# A helical minibinder against the OCH1-like mannosyltransferase of Dermatophilus congolensis

This site asks a binder to cover two separate patches of greasy and aromatic side chains, one mostly helical and one partly loop. Charged residues and exposed backbone border both, so burying the nonpolar surface must be reconciled with satisfying its polar rim.

Target sequence: MLPKKIHVVWVGDETRRPEALIKTWQTLNPDFEVRVWGNKDLSELKWINFRHMKDMWHQELCGVADLMRYEILYEHGGIAVDADSACLRPIEDWILEPSDFASWSNELTLPGMVTNAFMGSTSGSEFIGKIIENLANESTVVDRRAWQSTGPILVTKTWQETGHPLTIWPSHLFTPRHHSGWIYTGTGPVFGHQMFASTQSTWSSAVNLKEVNEETLSTAFGEK

Starting binder, 92 residues: NFFKDVFEEYKEIKRQLINLIEKGLKYFAGRPKKLRKRMLREVLERFQHEQGLIRIAANFLESEDKKLAKKYNKLYDEYQEEINKTKRLIKQ

Modelled complex:
């Protein structure tokens, strides 16, 4: 069984941290160690993908959180949940039985896409280790949005490439209401509720600041 | 240290954005004004975005490393100066 640890990552503006949502995970799971990883952890710990975390700091803080999440799971095991999610039901032992798990993003609109919003693993997980390795081999992660380079698409590609026997839970266990508007109407358990709230700024660049010349200016800002 | 490295990156980003303005103003000279303004608005948004992150870092560091927090606050002011300058260029 996976260790009874819940990891929540929030970096950036700590005054906007969703304290009430995080508290639901602590309150409903008193037998779990619930830890919030923040700016101090980012600053003081050693990270394999540190260079990508620095780059994402300037672009999408959720990408920094994605990178931290994988290394936290690899080091400690347990489950990782999004900071902007509520716990609706105590985690039951059967959720912890697989050696690693994720959940589907949206079975109707995004068939085959795994989300990284709710993940579980043993410490030293081969699958999480491969995610970290694939990221370490990327020359950059800021040429795309975080959901493509550090988030669900990256996890899904790693799963497909490895053929790893990942347990993938139905999305409704942690996302009973999808951003698309699809709502779970069954009678099965629901453990979490993703709120899809963005509380911190993001940025993507039209031009590479290291390659400013007539060609790149024309491409980024020119007619057509 | 993450925030020490990020501080140096902000100094370089400022230099790079100034360079983008300089080269862009030259390149778009004699071309439709809307193209120059589009570039300048993106630069302004980037300065504002980075300045927001500078404040976040400064606020966190106030209780963790006051010396570094002071450097970040000075950097915030330097970014404000560039923001004001870029806004003036947009109005030309």
């Amino acid at each position: 069984m996976l260790p009874k640890k819940i990891h929540v990552v929030w970096v950036g503006d700590e005054t906007r941290r969703p304290e009430a949502l995080i508290k639901t995970w602590q309150t409903l799971n008193p037998d779990f160690e619930v830890r919030v990883w923040g700016n101090k952890d980012l600053s003081e710990l050693k990270w394999i993908n540190f260079r990508h975390m620095k780059d994402m700091w300037h672009q999408e803080l959720c990408g920094v959180a994605d990178l931290m999440r994988y290394e936290i799971l690899y080091e400690h095991g347990g489950i990782a949940v999004d900071a902007d999610s509520a716990c609706l039901r105590p985690i039951e032992d059967w959720i912890l039985e697989p050696s690693d798990f994720a959940s589907w993003s949206n079975e109707l609109t995004l068939p085959g896409m795994v989300t990284n919003a709710f993940m579980g693993s043993t410490s030293g997980s081969e699958f999480i280790g491969k995610i970290i390795e694939n990221l370490a081999n990327e020359s950059t992660v800021v040429d795309r949005r975080a959901w493509q380079s550090t988030g669900p698409i990256l996890v899904t590609k790693t799963w497909q490439e490895t053929g790893h026997p990942l347990t993938i839970w139905p999305s409704h266990l942690f996302t009973p209401r999808h951003h698309s508007g699809w709502i779970y109407t069954g009678t099965g358990p629901v453990f979490g509720h993703q709120m899809f709230a963005s509380t911190q700024s993001t940025w993507s660049s039209a031009v590479n600041l290291k390659e400013v010349n007539e060609e790149t200016l024309s491409t980024a800002f020119g007619e057509k | 240290n993450f925030f020490k490295d990020v501080f140096e990156e902000y100094k370089e980003i400022k230099r790079q954005l100034i360079n983008l303005i300089e080269k862009g103003l030259k390149y778009f000279a004699g071309r439709p004004k809307k193209l120059r303004k589009r570039m300048l608005r993106e630069v302004l948004e980037r300065f504002q975005h980075e300045q927001g992150l500078i404040r976040i870092a400064a606020n966190f560091l106030e209780s963790e490393d006051k010396k570094l927090a002071k450097k970040y606050n000075k950097l915030y002011d330097e970014y404000q100066e560039e923001i004001n300058k870029t806004k003036r260029l947009i109005k030309q």

All structures and binding outcomes here were computed, not measured. Each variant was compared with the working design, the best up to that point, and its substitutions were discarded unless noted. Substitutions always refer to the binder.

## The N-terminus and the helical patch

The first variant combined F2Y, F3H and L53F and ranked far worse. Binder Phe2 had nestled among target Leu42, Phe50, Met53, Lys54 and Trp57, while binder Phe3 and Leu53 also touched that tryptophan. Added polarity and bulk may have disrupted this cluster, but no reliable pose emerged to show how.

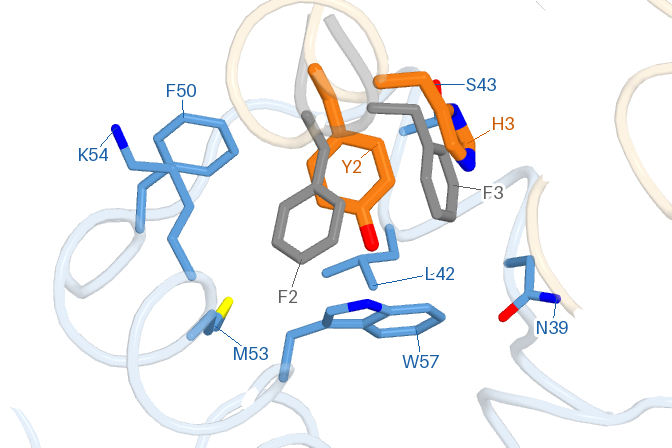
F2Y and F3H laid onto the earlier design's pose near target Phe50 and Trp57, with old side chains gray, new ones orange and target residues blue. These views use one predicted model apiece and draw its polar contacts as dashes; the description keeps to bonds found in a majority of the models.

F2H with Y10D and I13T was strongly disfavored by the calculation. Binder His2 hydrogen-bonded to the target backbone at Ser43 and Leu45 but lost Leu42, Met53, Lys54 and Trp57. Binder Asp10 gave up the tyrosine's hydrogen bond to target Trp57, and Thr13 no longer held against target His58. The new polar contacts apparently could not replace the lost ones.

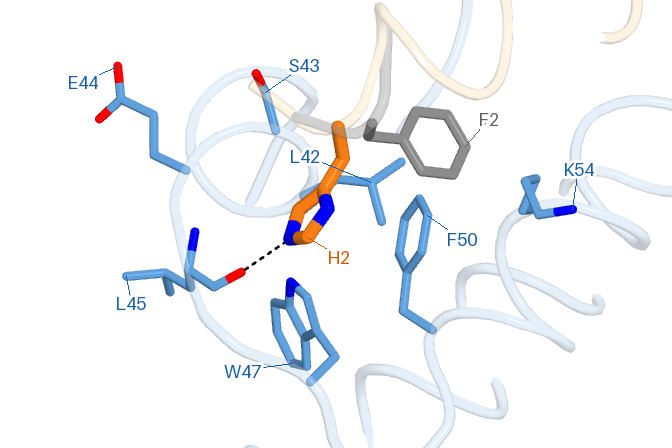
F2H near target Leu42, Ser43, Leu45 and Phe50.

Combining F2H with R46A and L53S also scored far below the working design. Binder Arg46 had lain against target Trp203, and binder Leu53 against target Trp57, His58 and Leu61. Shortening both plausibly removed support from each patch, although the pose was too uncertain to check.

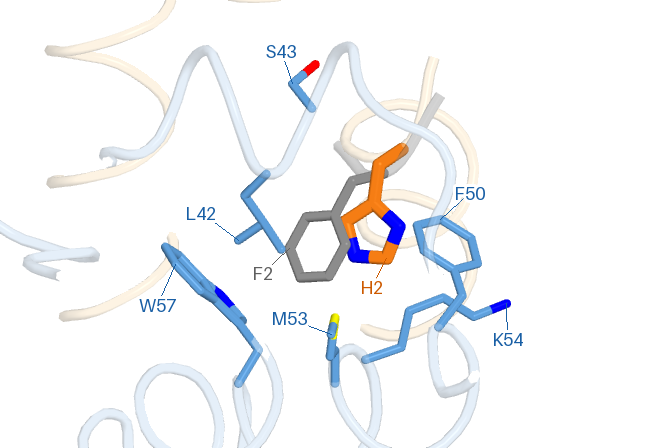
F2H laid onto the earlier design's pose, near target Phe50, Met53 and Trp57.

With F2I, E9D and P32A, predicted affinity was lower. Binder Ile2 remained by target Leu42 and Phe50 but missed Met53 and Trp57, suggesting that hydrophobicity alone cannot replace the ring's reach. Binder Asp9 kept the hydrogen bond to target His58 and paired with target Lys54, whose salt bridge to binder Asp5 disappeared. P32A, in a loop, removed only a glancing contact.

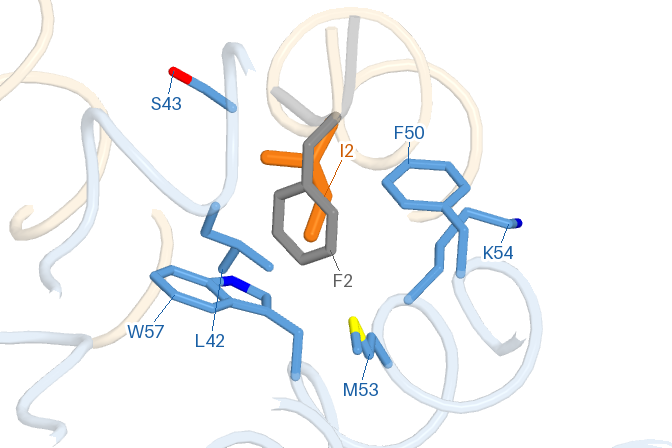
F2I among target Leu42, Phe50, Met53 and Trp57.

## Across both patches

E9H, Q16W and E42F together were predicted to be very harmful. Binder Phe42 gained target Trp203 and Val207 but could not reproduce the glutamate's hydrogen bond to the target Ala206 backbone. Binder His9 likewise lost the hydrogen bond to target His58. Binder Trp16 spread onto target Val212, while binder Leu17 lost target Leu209. Extra aromatic surface seemed a poor trade for polar pairing.

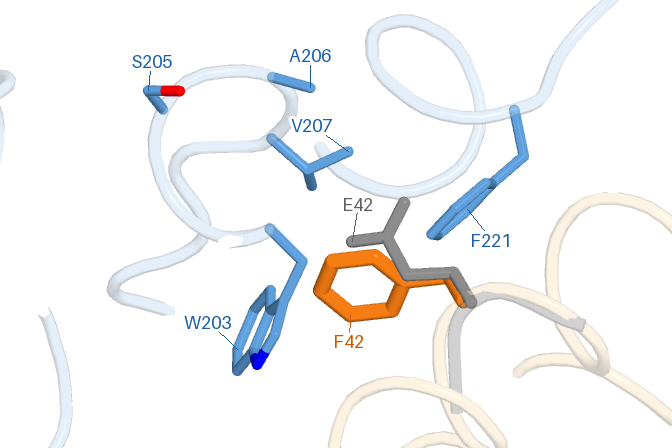
E42F beside target Trp203, Ala206, Val207 and Phe221.

A variant carrying F3V, R46W and F60L ranked far worse. It shrank two binder rings that had met target Asn39 and placed a rigid indole where the flexible arginine had touched target Trp203. Without a trustworthy pose, the cause remained unresolved.

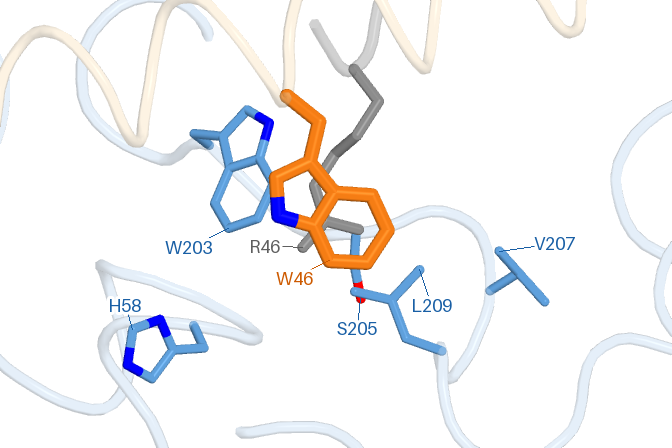
R46W near target His58, Trp203 and Val207.

The calculation disfavored L35Y, R38G and H49N. Binder Gly38 lost the arginine's hydrogen bonds to the target backbone at Phe221 and Gly222, and glycine may also destabilize a helix. Binder His49 had linked the target His58 backbone with Thr202 and Trp203, whereas the asparagine merely grazed Thr202. Binder Tyr35 added contact with target Gly222, apparently too little to compensate.

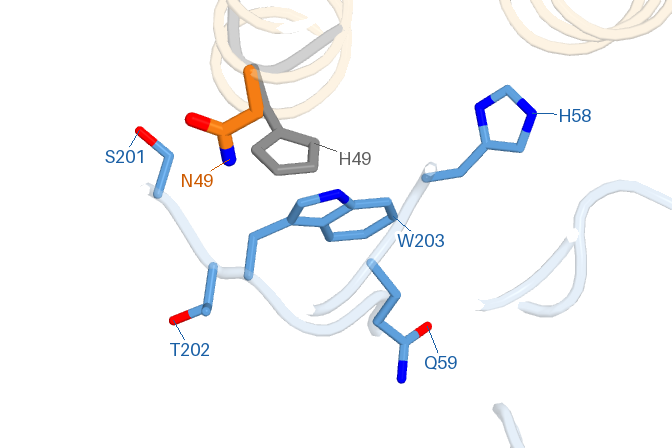
H49N near target His58, Thr202 and Trp203.

Predicted affinity was much lower with F2W, E42Q and E45D. Binder Trp2 kept target Trp57 but lost Phe50 and Met53, perhaps being too large to seat in the same way. Binder Gln42 retained target Phe221 but not the Ala206 hydrogen bond. Binder position 45 only brushed target Trp203 with either acid.

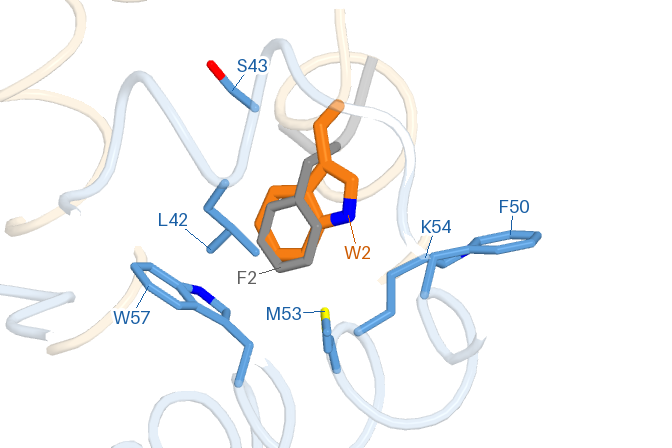
F2W among target Leu42, Phe50, Met53 and Trp57.

## The rims of the site

E9D paired with F28V ranked about level with the working design. Binder Asp9 again took over target Lys54 from binder Asp5 while holding target His58. Binder Val28 lost target Phe221, but binder Leu35 picked it up, and binder Arg31 formed a salt bridge with target Glu214. This tolerance made E9D a less likely culprit than F2I in their earlier combination.

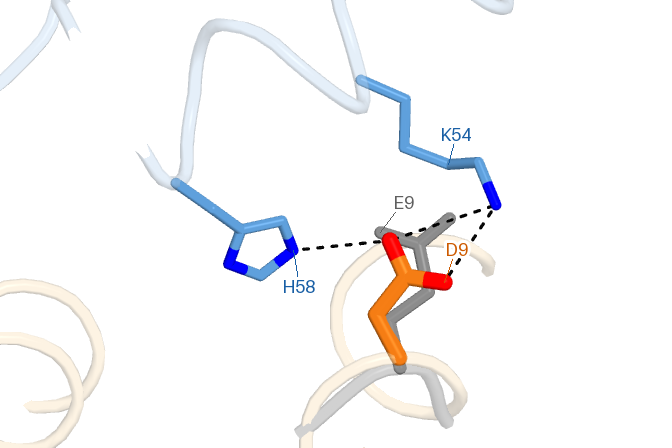
E9D beside target Lys54 and His58.

L35P with E45Y scored below the working design. Binder Pro35 still touched target Glu223, and binder Tyr45 remained marginal to target Trp203, though binder Glu42 fitted less closely against target Ala206. The contacts explained little, and proline's disruption of the second helix was one possible cause.

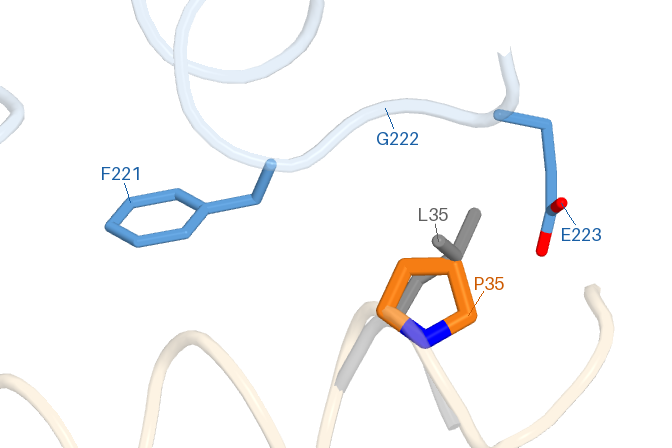
L35P near target Phe221, Gly222 and Glu223.

D5E together with F60Y ranked better and became the working design. The longer binder Glu5 kept the salt bridge to target Lys54 and also reached Phe50. Binder Tyr60 preserved the ring's contacts with target Asn39 and Lys40 and added a hydrogen bond to the Lys40 backbone. Both extended existing interactions, and either could have supplied the gain.

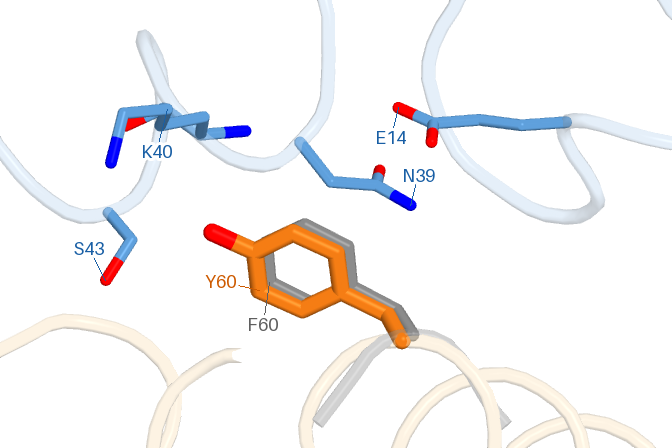
F60Y beside target Asn39, Lys40 and Ser43.

L20F, R38K and I56Y were predicted to be harmless as a group, but brought no gain. Binder Phe20 extended from target Val207 and Val212 to Asn208, Leu209, Leu217 and Phe221, and binder Tyr56 reached target Trp57 and Leu61. Meanwhile binder Lys38 lost the arginine's hydrogen bonds to the target backbone, and binder Glu42 lost its own. The gains and losses may have cancelled.

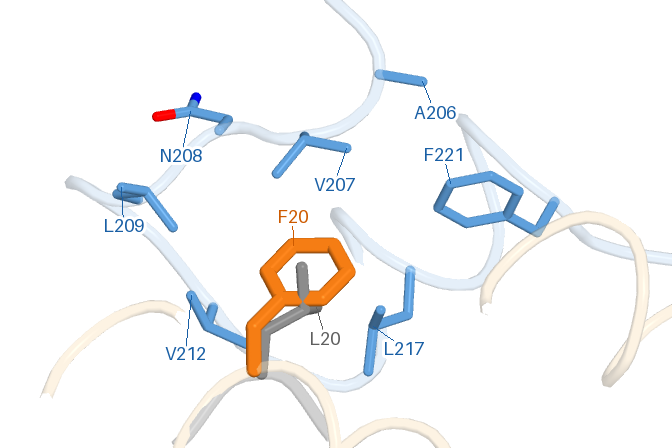
L20F among target Val207, Leu209, Val212, Leu217 and Phe221.

## The first helix along target His58

E9Y with Q16Y ranked far worse. In the working design, binder Glu9 had a salt bridge to target Lys54 and a hydrogen bond to His58. The tyrosine exchanged these for a hydrogen bond to target Asp55. Binder Tyr16 bonded to the target backbone at Val207 and Leu209, but binder Leu17 lost target Leu209 and binder Glu42 lost target Ala206. As with tryptophan, a ring at position 16 may have displaced neighboring contacts.

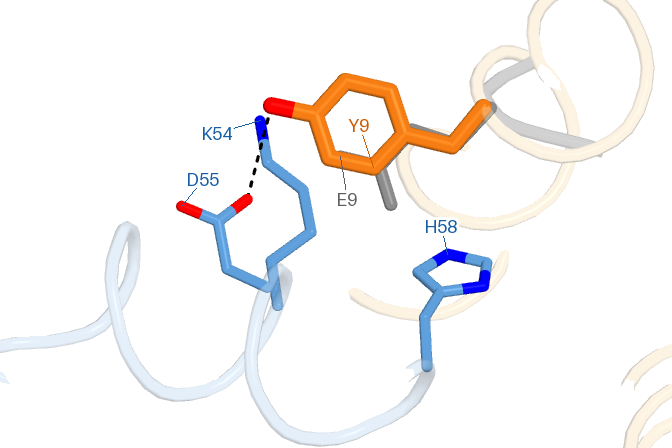
E9Y beside target Lys54, Asp55 and His58.

E9M and G24K were jointly disfavored. Binder Met9 still lay against target Lys54 and His58 but offered neither a polar partner, which probably outweighed removing a like charge near target Asp55. Binder Lys24 found no stable contact, and binder Gln16, Leu17 and Leu20 lost contacts with target Leu209 or Val207.

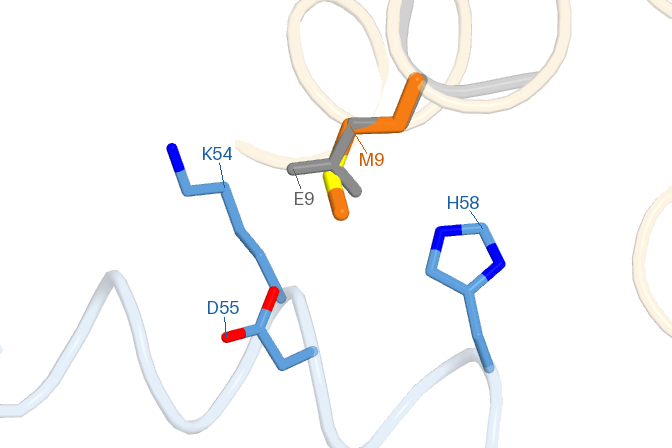
E9M beside target Lys54, Asp55 and His58.

The combination of Y10H, G52K and E62K scored above the working design and was carried forward. Binder His10 kept the hydrogen bond to target Trp57 and the contact with His58, which aspartate had largely failed to do. Binder Lys52 only skimmed target Ser201, and binder Lys62 stayed off the interface. The contacts did not clearly explain the gain, though replacing glycine may have steadied the second helix.

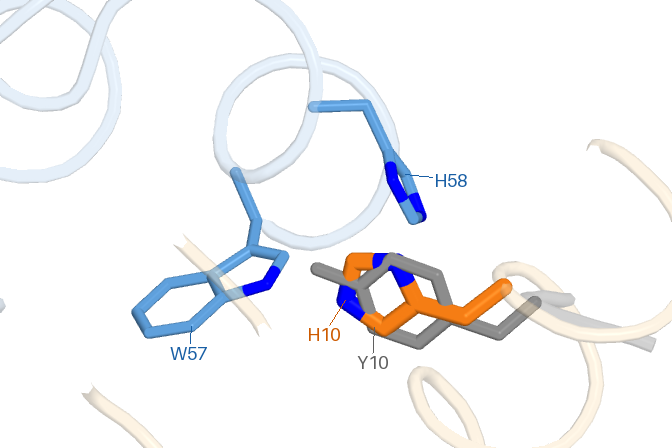
Y10H beside target Trp57 and His58.

## What the target asks of a binder

The best design carried D5E, Y10H, G52K, F60Y and E62K. It ranked far better than the start, with a confidently predicted interface.

Final binder: NFFKEVFEEHKEIKRQLINLIEKGLKYFAGRPKKLRKRMLREVLERFQHEQKLIRIAANYLKSEDKKLAKKYNKLYDEYQEEINKTKRLIKQ

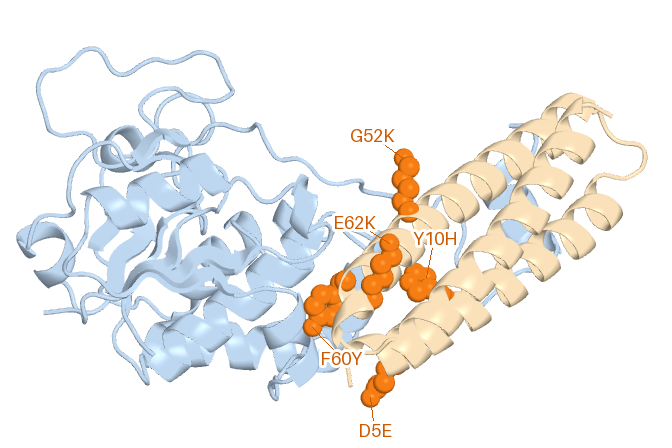
The final complex, with the target pale blue, the binder pale orange and side chains that differ from the start as orange spheres.

Because substitutions came in groups, preferences at individual positions remain inferences. Around target Phe50 and Trp57, the predictions favored phenylalanine at binder position 2, supported by Phe3 and Leu53. At target Lys54 and His58, they favored acids at binder positions 5 and 9 and a hydrogen-bonding ring at 10. Tyrosine at binder position 60 suited target Asn39 and Lys40.

At the patch around target Trp203 and Phe221, the predictions favored keeping binder Glu42, Arg46 and His49, with Arg38 reaching the exposed target backbone. There appeared to be more latitude at binder positions 20, 28 and 56. The calculations argued against replacing binder Phe2, removing the acid at 9, putting large rings at 16, or introducing glycine or proline into the second helix.